User: The target is an archaeal ArnR1-like winged helix-turn-helix domain-containing protein.

Target sequence: MTRSKSPPPSKAAERLMEYLDIIKMAQDQRGKALWYDIYRRAGNQYQTDSMIQYLQDNGLIGGNKEEGYHMTEKGHTWHDILKKHRDLVGVLTRELSGDRRKEW

Starting minibinder: MKVSSSEIFDRNPPILQRLIGRLEEILKEASKGKKSKKTRKKKLRRLKEVFKQFDKWMKPLEEAARELEREFKRDFRRR

This is the structural model for those sequences.
Amino acid sequence: MTRSKSPPPSKAAERLMEYLDIIKMAQDQRGKALWYDIYRRAGNQYQTDSMIQYLQDNGLIGGNKEEGYHMTEKGHTWHDILKKHRDLVGVLTRELSGDRRKEW
Amino acid sequence: MKVSSSEIFDRNPPILQRLIGRLEEILKEASKGKKSKKTRKKKLRRLKEVFKQFDKWMKPLEEAARELEREFKRDFRRR
């Protein structure tokens, strides 16, 4: 989608966006996100638990493993910010560099 | 008194939303016309500056994520 290096700093921000996106999609589809939804991205139990704890500690998600997780209002706010930023980077790259993806 | 990470997630959204709004405005102006190369270069400079400000306000999140990555590194996933 976006190929620019203009916003390179955010491995952390990109990772956060990806996890929030996973949780939002699971919540939209099933009403809640499960531990395994996050595990599929994280790849191991320690990283899964650490990411969930981080998201919970910062108030971005609520719930627990048994009942499932959901995004809080703060989580939705940050998801929206990060998504818009990524989209704008993509548009900026195409618009101002003149380097549109050509369909050859 | 409170967690510093939580403070960032509480305080920074309005600033980041304003910066997003500024980016959208600059893009509207840029898409409006094909001006001289000098004018385009100036607009690109402005956009880079706003992106730098956005990254500045995201910096505490990056620092917190670095600590998380160190824990992942112990897991040998990152080298």

All structures and changes in binding discussed here are computed predictions, not measurements.

What do S6N, F54V and E62Q together do to target engagement?

Model: Probably much weaker engagement, so they are dropped. In the starting design, binder Ser6 makes a backbone hydrogen bond with target Asn58, Phe54 packs against target Ile81 and His85, and Glu62 grazes target Ser10 and Ala12. The variant has no reliable pose. Valine may be too small to replace the ring, but the three effects cannot be separated.

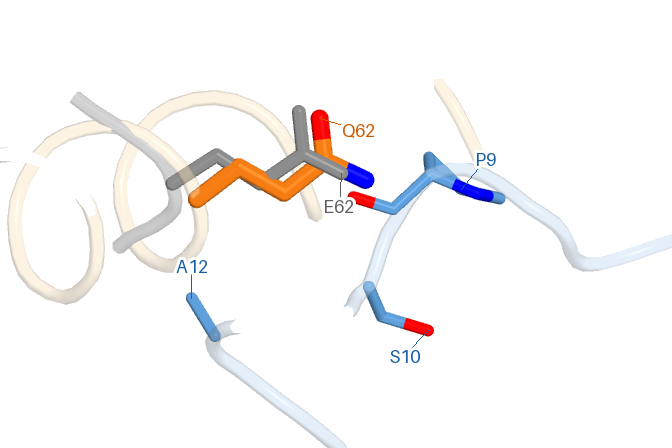
E62Q near target Pro9, Ser10 and Ala12, with the variant laid onto the earlier pose, the old side chain gray, the new one orange and target residues blue. In every panel, a dashed line is a polar contact in that particular model; the text goes by what most predictions agree on, which may be fewer bonds.

User: Should L16G go into the affinity-maturation round?

Model: No; it is predicted to undermine binding. Binder Leu16, in the first helix, rests on target Trp78 and Ile81, and with glycine no convincing pose emerges. Glycine removes that hydrophobic contact and may also loosen the helix.

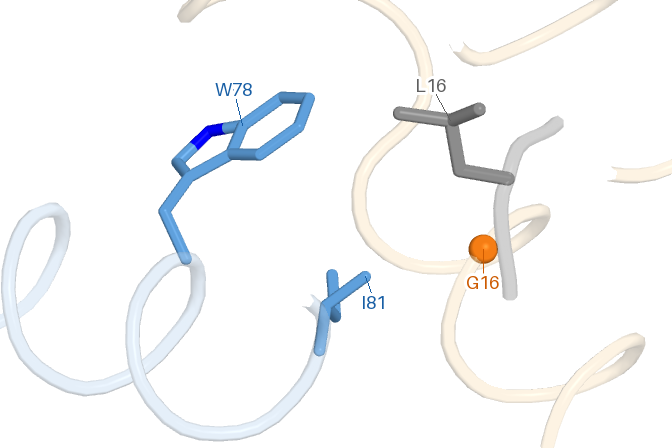
L16G beside target Trp78 and Ile81.

User: Does E24W make the association less stable?

Model: Yes, in the prediction it does. Binder Glu24 lies against target Leu88. Tryptophan might seem a good partner for leucine, but the variant cannot be placed with confidence, perhaps because the ring is too bulky here.

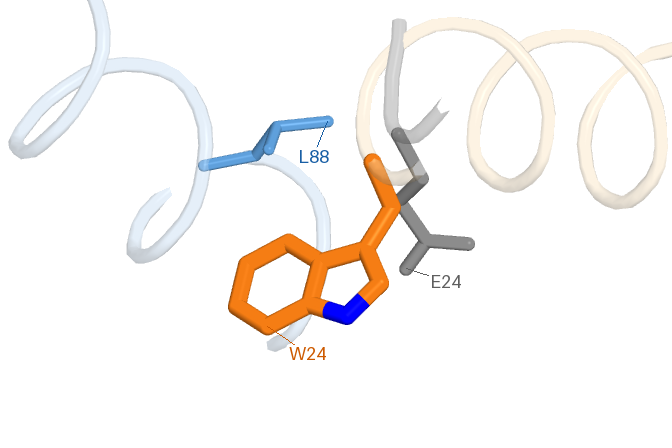
E24W beside target Leu88.

User: Is R40M affinity-enhancing or affinity-reducing?

Model: Expected to be neither, and it is not kept. Binder Arg40, in the second helix, has no steady target contact, and methionine only brushes target Glu95. A few packing contacts shift elsewhere, to little apparent effect.

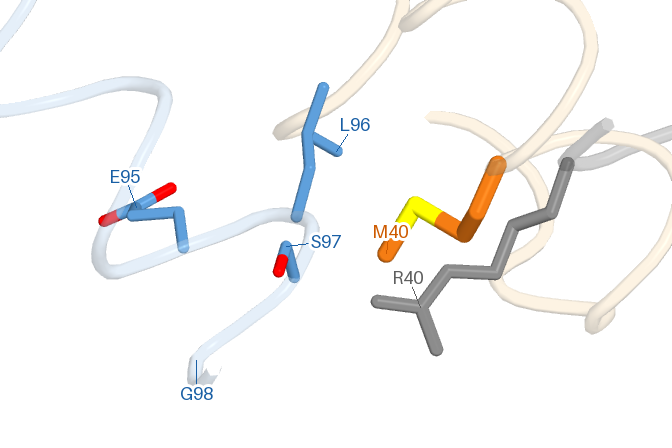
R40M near target Glu95 and Leu96.

User: Is L47I expected to increase affinity?

Model: No; little change is expected, so leucine stays. Both side chains at binder position 47 pack against target Leu92, which suggests that either hydrophobic shape serves.

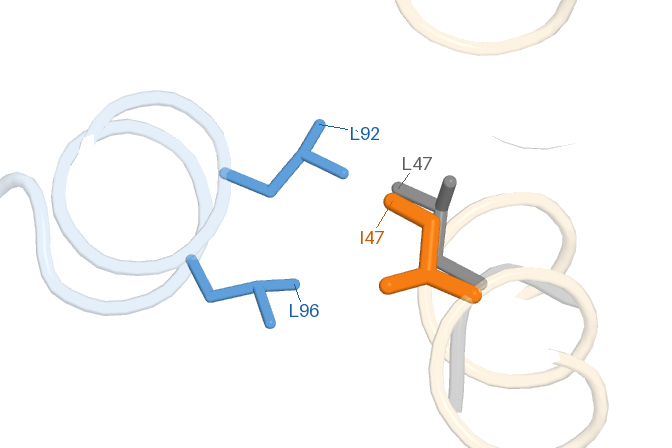
L47I with target Leu92 and Leu96.

User: Quick sanity check on A65E: gain, loss, or wash?

Model: A predicted gain, making this the best design so far. Binder Ala65, in the second helix, sits against target Ala12. Glutamate keeps that contact and adds a salt bridge with target Arg15, the likely source of the benefit. Meanwhile, binder Ile8 replaces Asn12 against target Trp78.

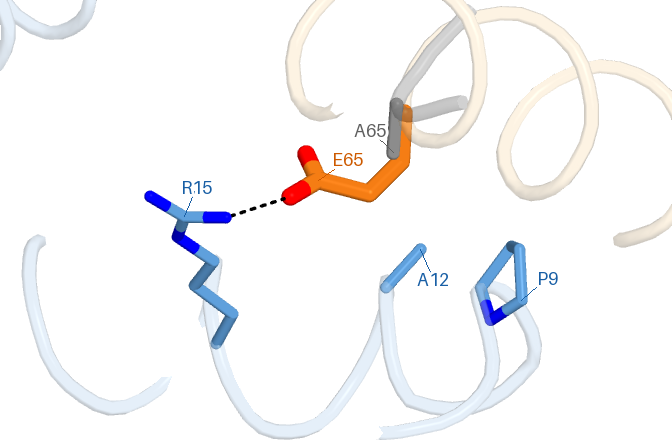
A65E with target Pro9, Ala12 and Arg15.

User: What does A30G do to engagement?

Model: Probably nothing much, and alanine is retained. Neither residue at binder position 30 makes steady contact with the target, so there is little to lose at the interface.

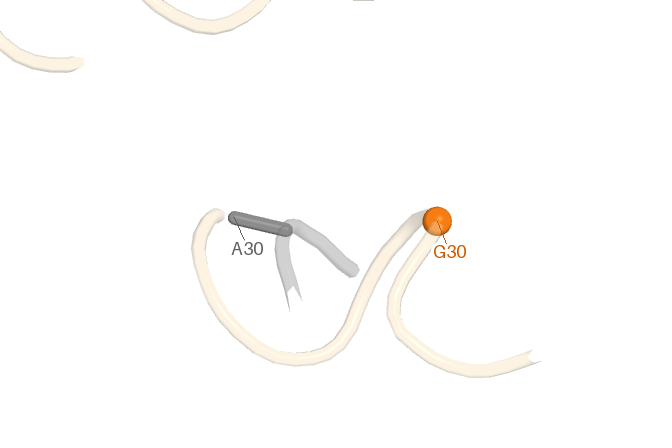
A30G, with the old binder laid onto the new pose and no target residue close enough to draw.

User: Should Q17E, A30R and L44N go forward together?

Model: No; the set seems to weaken predicted binding. Binder Glu17 touches target Ile81 as glutamine did, and Arg30 gains a salt bridge with target Glu95. Binder Asn44 still meets target Leu96, but offers a polar amide in place of leucine. Poorer matches to these hydrophobic residues may outweigh the new bridge, though no single substitution can be blamed.

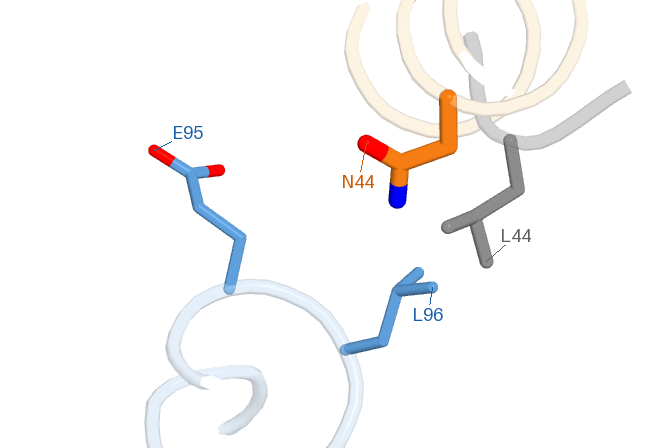
L44N beside target Glu95 and Leu96.

User: Does F51L destabilize the association?

Model: No, the modelled association becomes far more stable, and this is now the best design so far. Binder Phe51, in the second helix, packs against target His85, Val89 and Leu92, whereas leucine meets target Pro7 and Val89. Binder Leu23 and Ile26 now reach target Leu92. The smaller side chain plausibly lets the first helix settle closer to this hydrophobic surface.

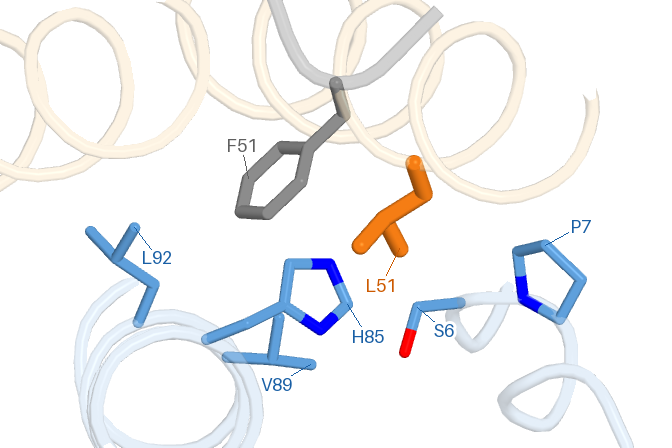
F51L among target Pro7, His85, Val89 and Leu92.

User: Are K48F, E65A and L68M together enhancing or reducing?

Model: Expected to be strongly reducing, so they are set aside. Binder position 48 gains a contact with target Pro7, but Ala65 gives up the salt bridge to target Arg15. Binder Met68 keeps leucine's contact with target Tyr54 and loses Gln53. Binder Leu23, Ile26 and Leu27 also leave target Leu92. The lost bridge probably contributes, given the earlier gain from A65E.

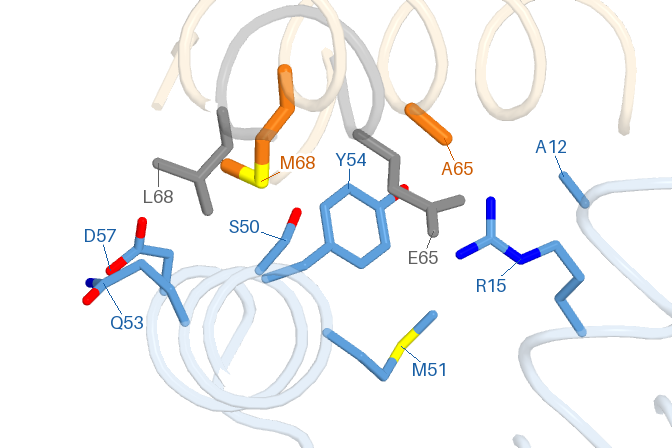
E65A and L68M near target Arg15, Gln53 and Tyr54.

User: Would E62Q on its own increase affinity?

Model: No; a decrease is expected, so glutamate stays. Binder Glu62 rests on target Ala12, while glutamine moves to target Ser10, and binder Glu65 loses touch with target Tyr54. The side chains are similar in size, so the missing negative charge may matter beside target Lys11 and the start of its helix.

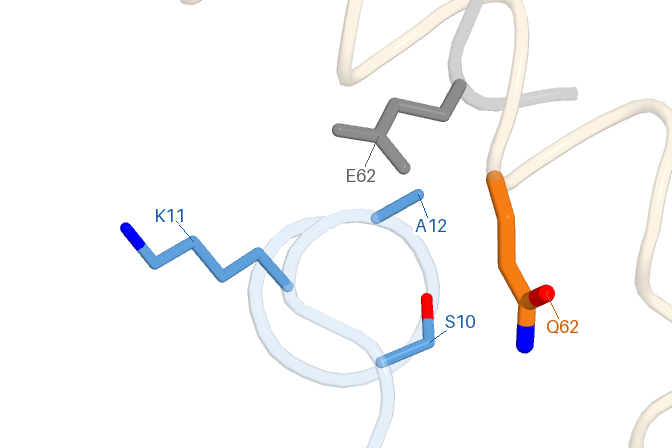
E62Q beside target Ser10, Lys11 and Ala12.

User: S5G, F9V and E24K: gain, loss, or wash?

Model: A large predicted loss, with no trustworthy pose, and none is kept. Binder Ser5 had hydrogen-bonded to target Asn58, and Glu24 had touched target Leu88. Binder Phe9 had nestled among target Leu16, Tyr54, Asn58, Leu60 and Trp78. Valine is unlikely to fill that space, making F9V the leading suspect, although it is not tested alone.

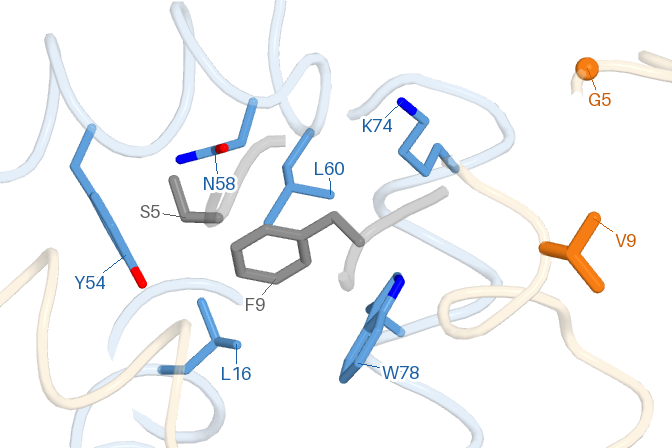
F9V and S5G near target Tyr54, Asn58 and Trp78, with the variant laid onto the earlier pose.

User: How does E62K affect engagement?

Model: It probably weakens it, and is not adopted. Where binder Glu62 packs against target Ala12, lysine only skims Ser10 and Ala12. The hydrogen bond from binder Ser5 to target Asn58 also disappears. As with glutamine, the result suggests that this site prefers an acid.

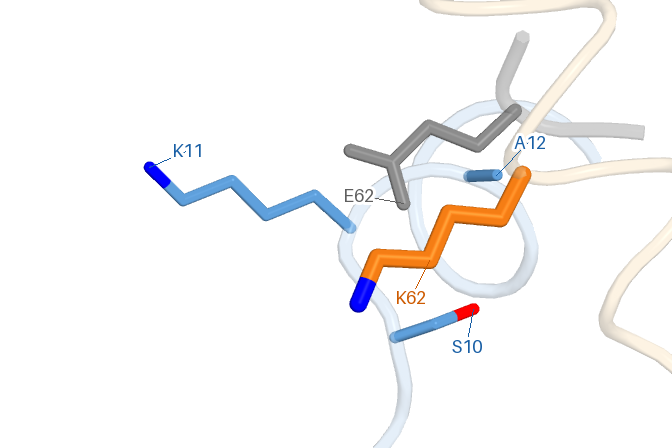
E62K beside target Ser10, Lys11 and Ala12.

User: Should F9R, L23M and M58H be taken into maturation?

Model: No; they are predicted to undermine binding severely, leaving no dependable pose. Binder Leu23 had packed against target Leu88 and Leu92, and Met58 against target Ala13 and Trp78. Arginine would put a charge into the largely hydrophobic site of binder Phe9, a plausible cause, though the other substitutions may share responsibility.

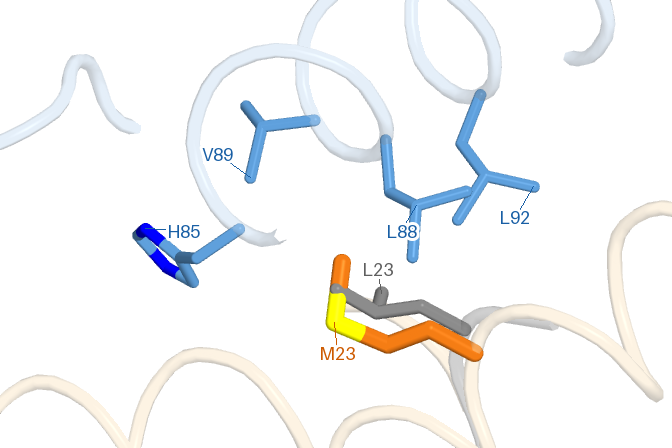
L23M near target His85, Leu88, Val89 and Leu92.

User: Does L51W make the complex less stable?

Model: Yes, much less stable by prediction, so leucine remains. Binder Trp51 trades target Pro7 for His85, Leu88 and Leu92 while keeping Val89. However, the pose shifts, and binder Leu23 and Ile26 come away from target Leu92. With leucine ahead of both phenylalanine and tryptophan, a large ring here seems to obstruct the surrounding fit.

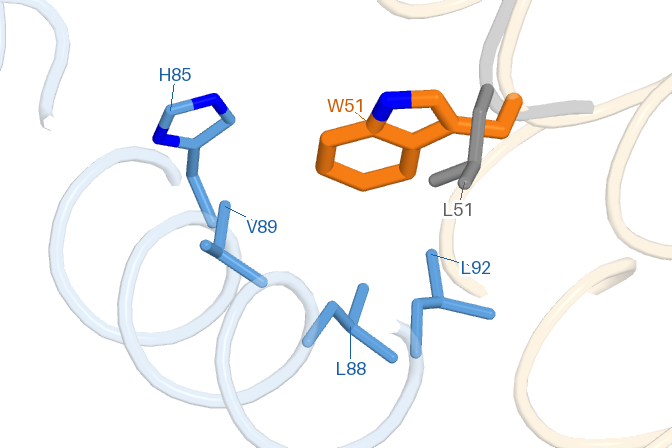
L51W among target His85, Leu88, Val89 and Leu92, with the old binder laid onto the new pose.

User: Is the combination of L23G, E62D and L68Q enhancing or reducing?

Model: Expected to be enhancing, and all three enter the best design so far. Binder Gly23 gives up most of leucine's packing on target Leu88 and Leu92. Binder Asp62 hydrogen-bonds to target Ser10 and the backbone of Lys11 and Ala12, where glutamate simply packed on Ala12. A short acid is well suited to the exposed backbone amides at the start of a helix.

Binder Gln68 keeps the contact with target Tyr54 and adds hydrogen bonds to Asp57 and Asn58, and binder Arg40 gains a salt bridge with target Glu95. The new polar contacts may explain the gain, but no substitution earns individual credit.

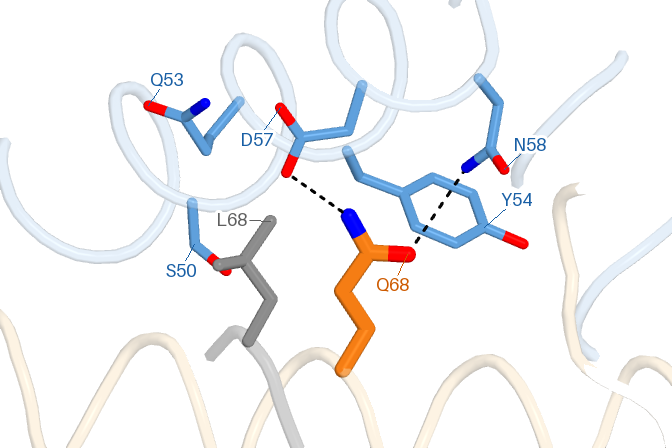
L68Q near target Tyr54, Asp57 and Asn58.

User: Are K41R, L61A and F76Y expected to raise affinity?

Model: No; a decrease is expected, and they are left out. Binder position 41 has no steady target contact either way, and Tyr76 meets target Tyr46 as phenylalanine did. Binder Ala61 swaps leucine's packing on target Ala12 for a backbone hydrogen bond with target Tyr54, while binder Gln68 loses its bond to target Asp57. L61A changes the contacts most, so it is the likeliest contributor.

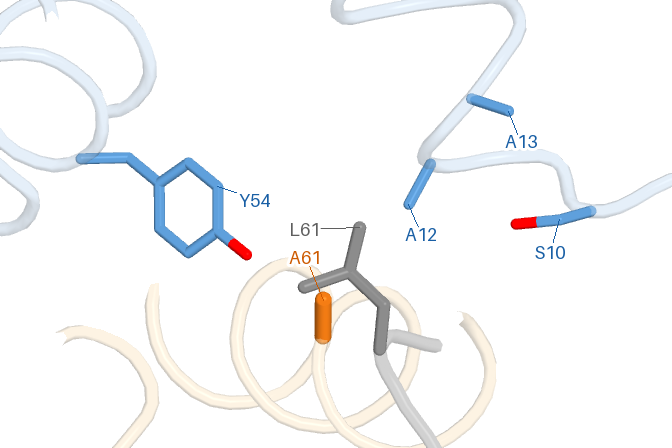
L61A near target Ser10, Ala12 and Tyr54.

User: Quick check on S5L, L27E and D62L: gain, loss, or wash?

Model: A predicted loss, so they are not carried forward. Binder Leu5 packs against target Tyr54 and Asn58 but loses serine's hydrogen bond. Binder Glu27 keeps target Val91 and loses Leu88, bringing a charge to a hydrophobic patch. Binder Leu62 touches target Ala12 without any of aspartate's hydrogen bonds. Each could be costly.

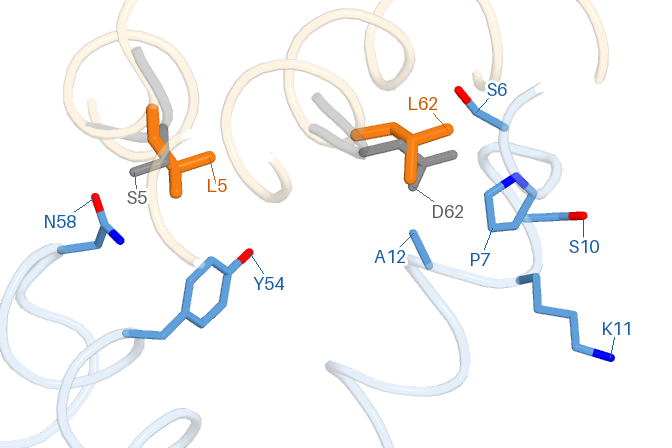
D62L and S5L with target Ser10, Lys11, Ala12, Tyr54 and Asn58.

User: What do S6E, D62Q and F72S do to engagement?

Model: Probably weaker engagement, and the best design so far stands. Binder Glu6 preserves the backbone hydrogen bond with target Asn58, but Gln62 loses aspartate's hydrogen bonds and just rests on target Ala12. Binder Phe72 had covered target Tyr46, Asp49, Ser50 and Gln53, whereas serine scarcely reaches Tyr46 and Ser50. Either loss could account for the decline.

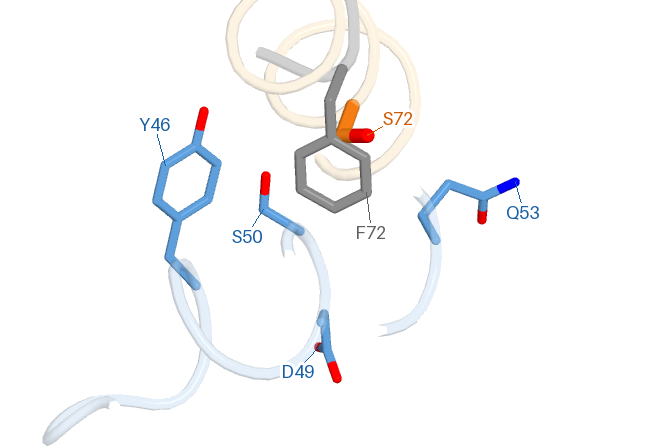
F72S near target Tyr46, Asp49, Ser50 and Gln53.

User: Which design comes out best overall?

Model: The one carrying L23G, F51L, E62D, A65E and L68Q. It is predicted to bind far better than the starting design, with a confidently modelled interface.

Its sequence is: MKVSSSEIFDRNPPILQRLIGRGEEILKEASKGKKSKKTRKKKLRRLKEVLKQFDKWMKPLDEAEREQEREFKRDFRRR

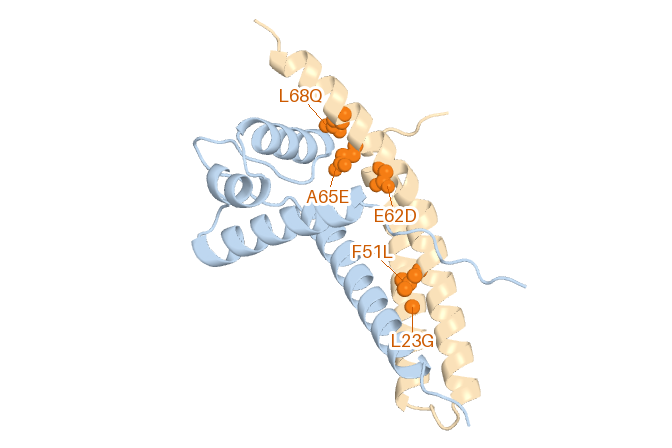
The final complex, with the target pale blue, the binder pale orange and the side chains that differ from the start as orange spheres.

User: What does this target want from a binder?

Model: The predictions favor hydrophobic packing along the target surface from Trp78 to Leu92. Binder Leu16 covers target Trp78 and Ile81, and a medium aliphatic side chain at binder position 51 fits against target Leu88, Val89 and Leu92. Binder position 47 accepts leucine or isoleucine. The rings of binder Phe9, Phe54 and Phe72 also look worth keeping, although they are only replaced alongside other substitutions.

Near the start of the target chain, the predictions favor acids: glutamate at binder position 65 for target Arg15, and an acid at 62, with aspartate bonding to target Ser10 and the adjoining backbone. Binder Gln68 suits target Asp57 and Asn58, though it and Asp62 are supported only as part of a group.

They disfavor glycine at binder position 16, tryptophan at 24, large rings at 51, and glutamine or lysine at 62. Extra contacts from one side chain seem of little use when its bulk displaces its neighbors.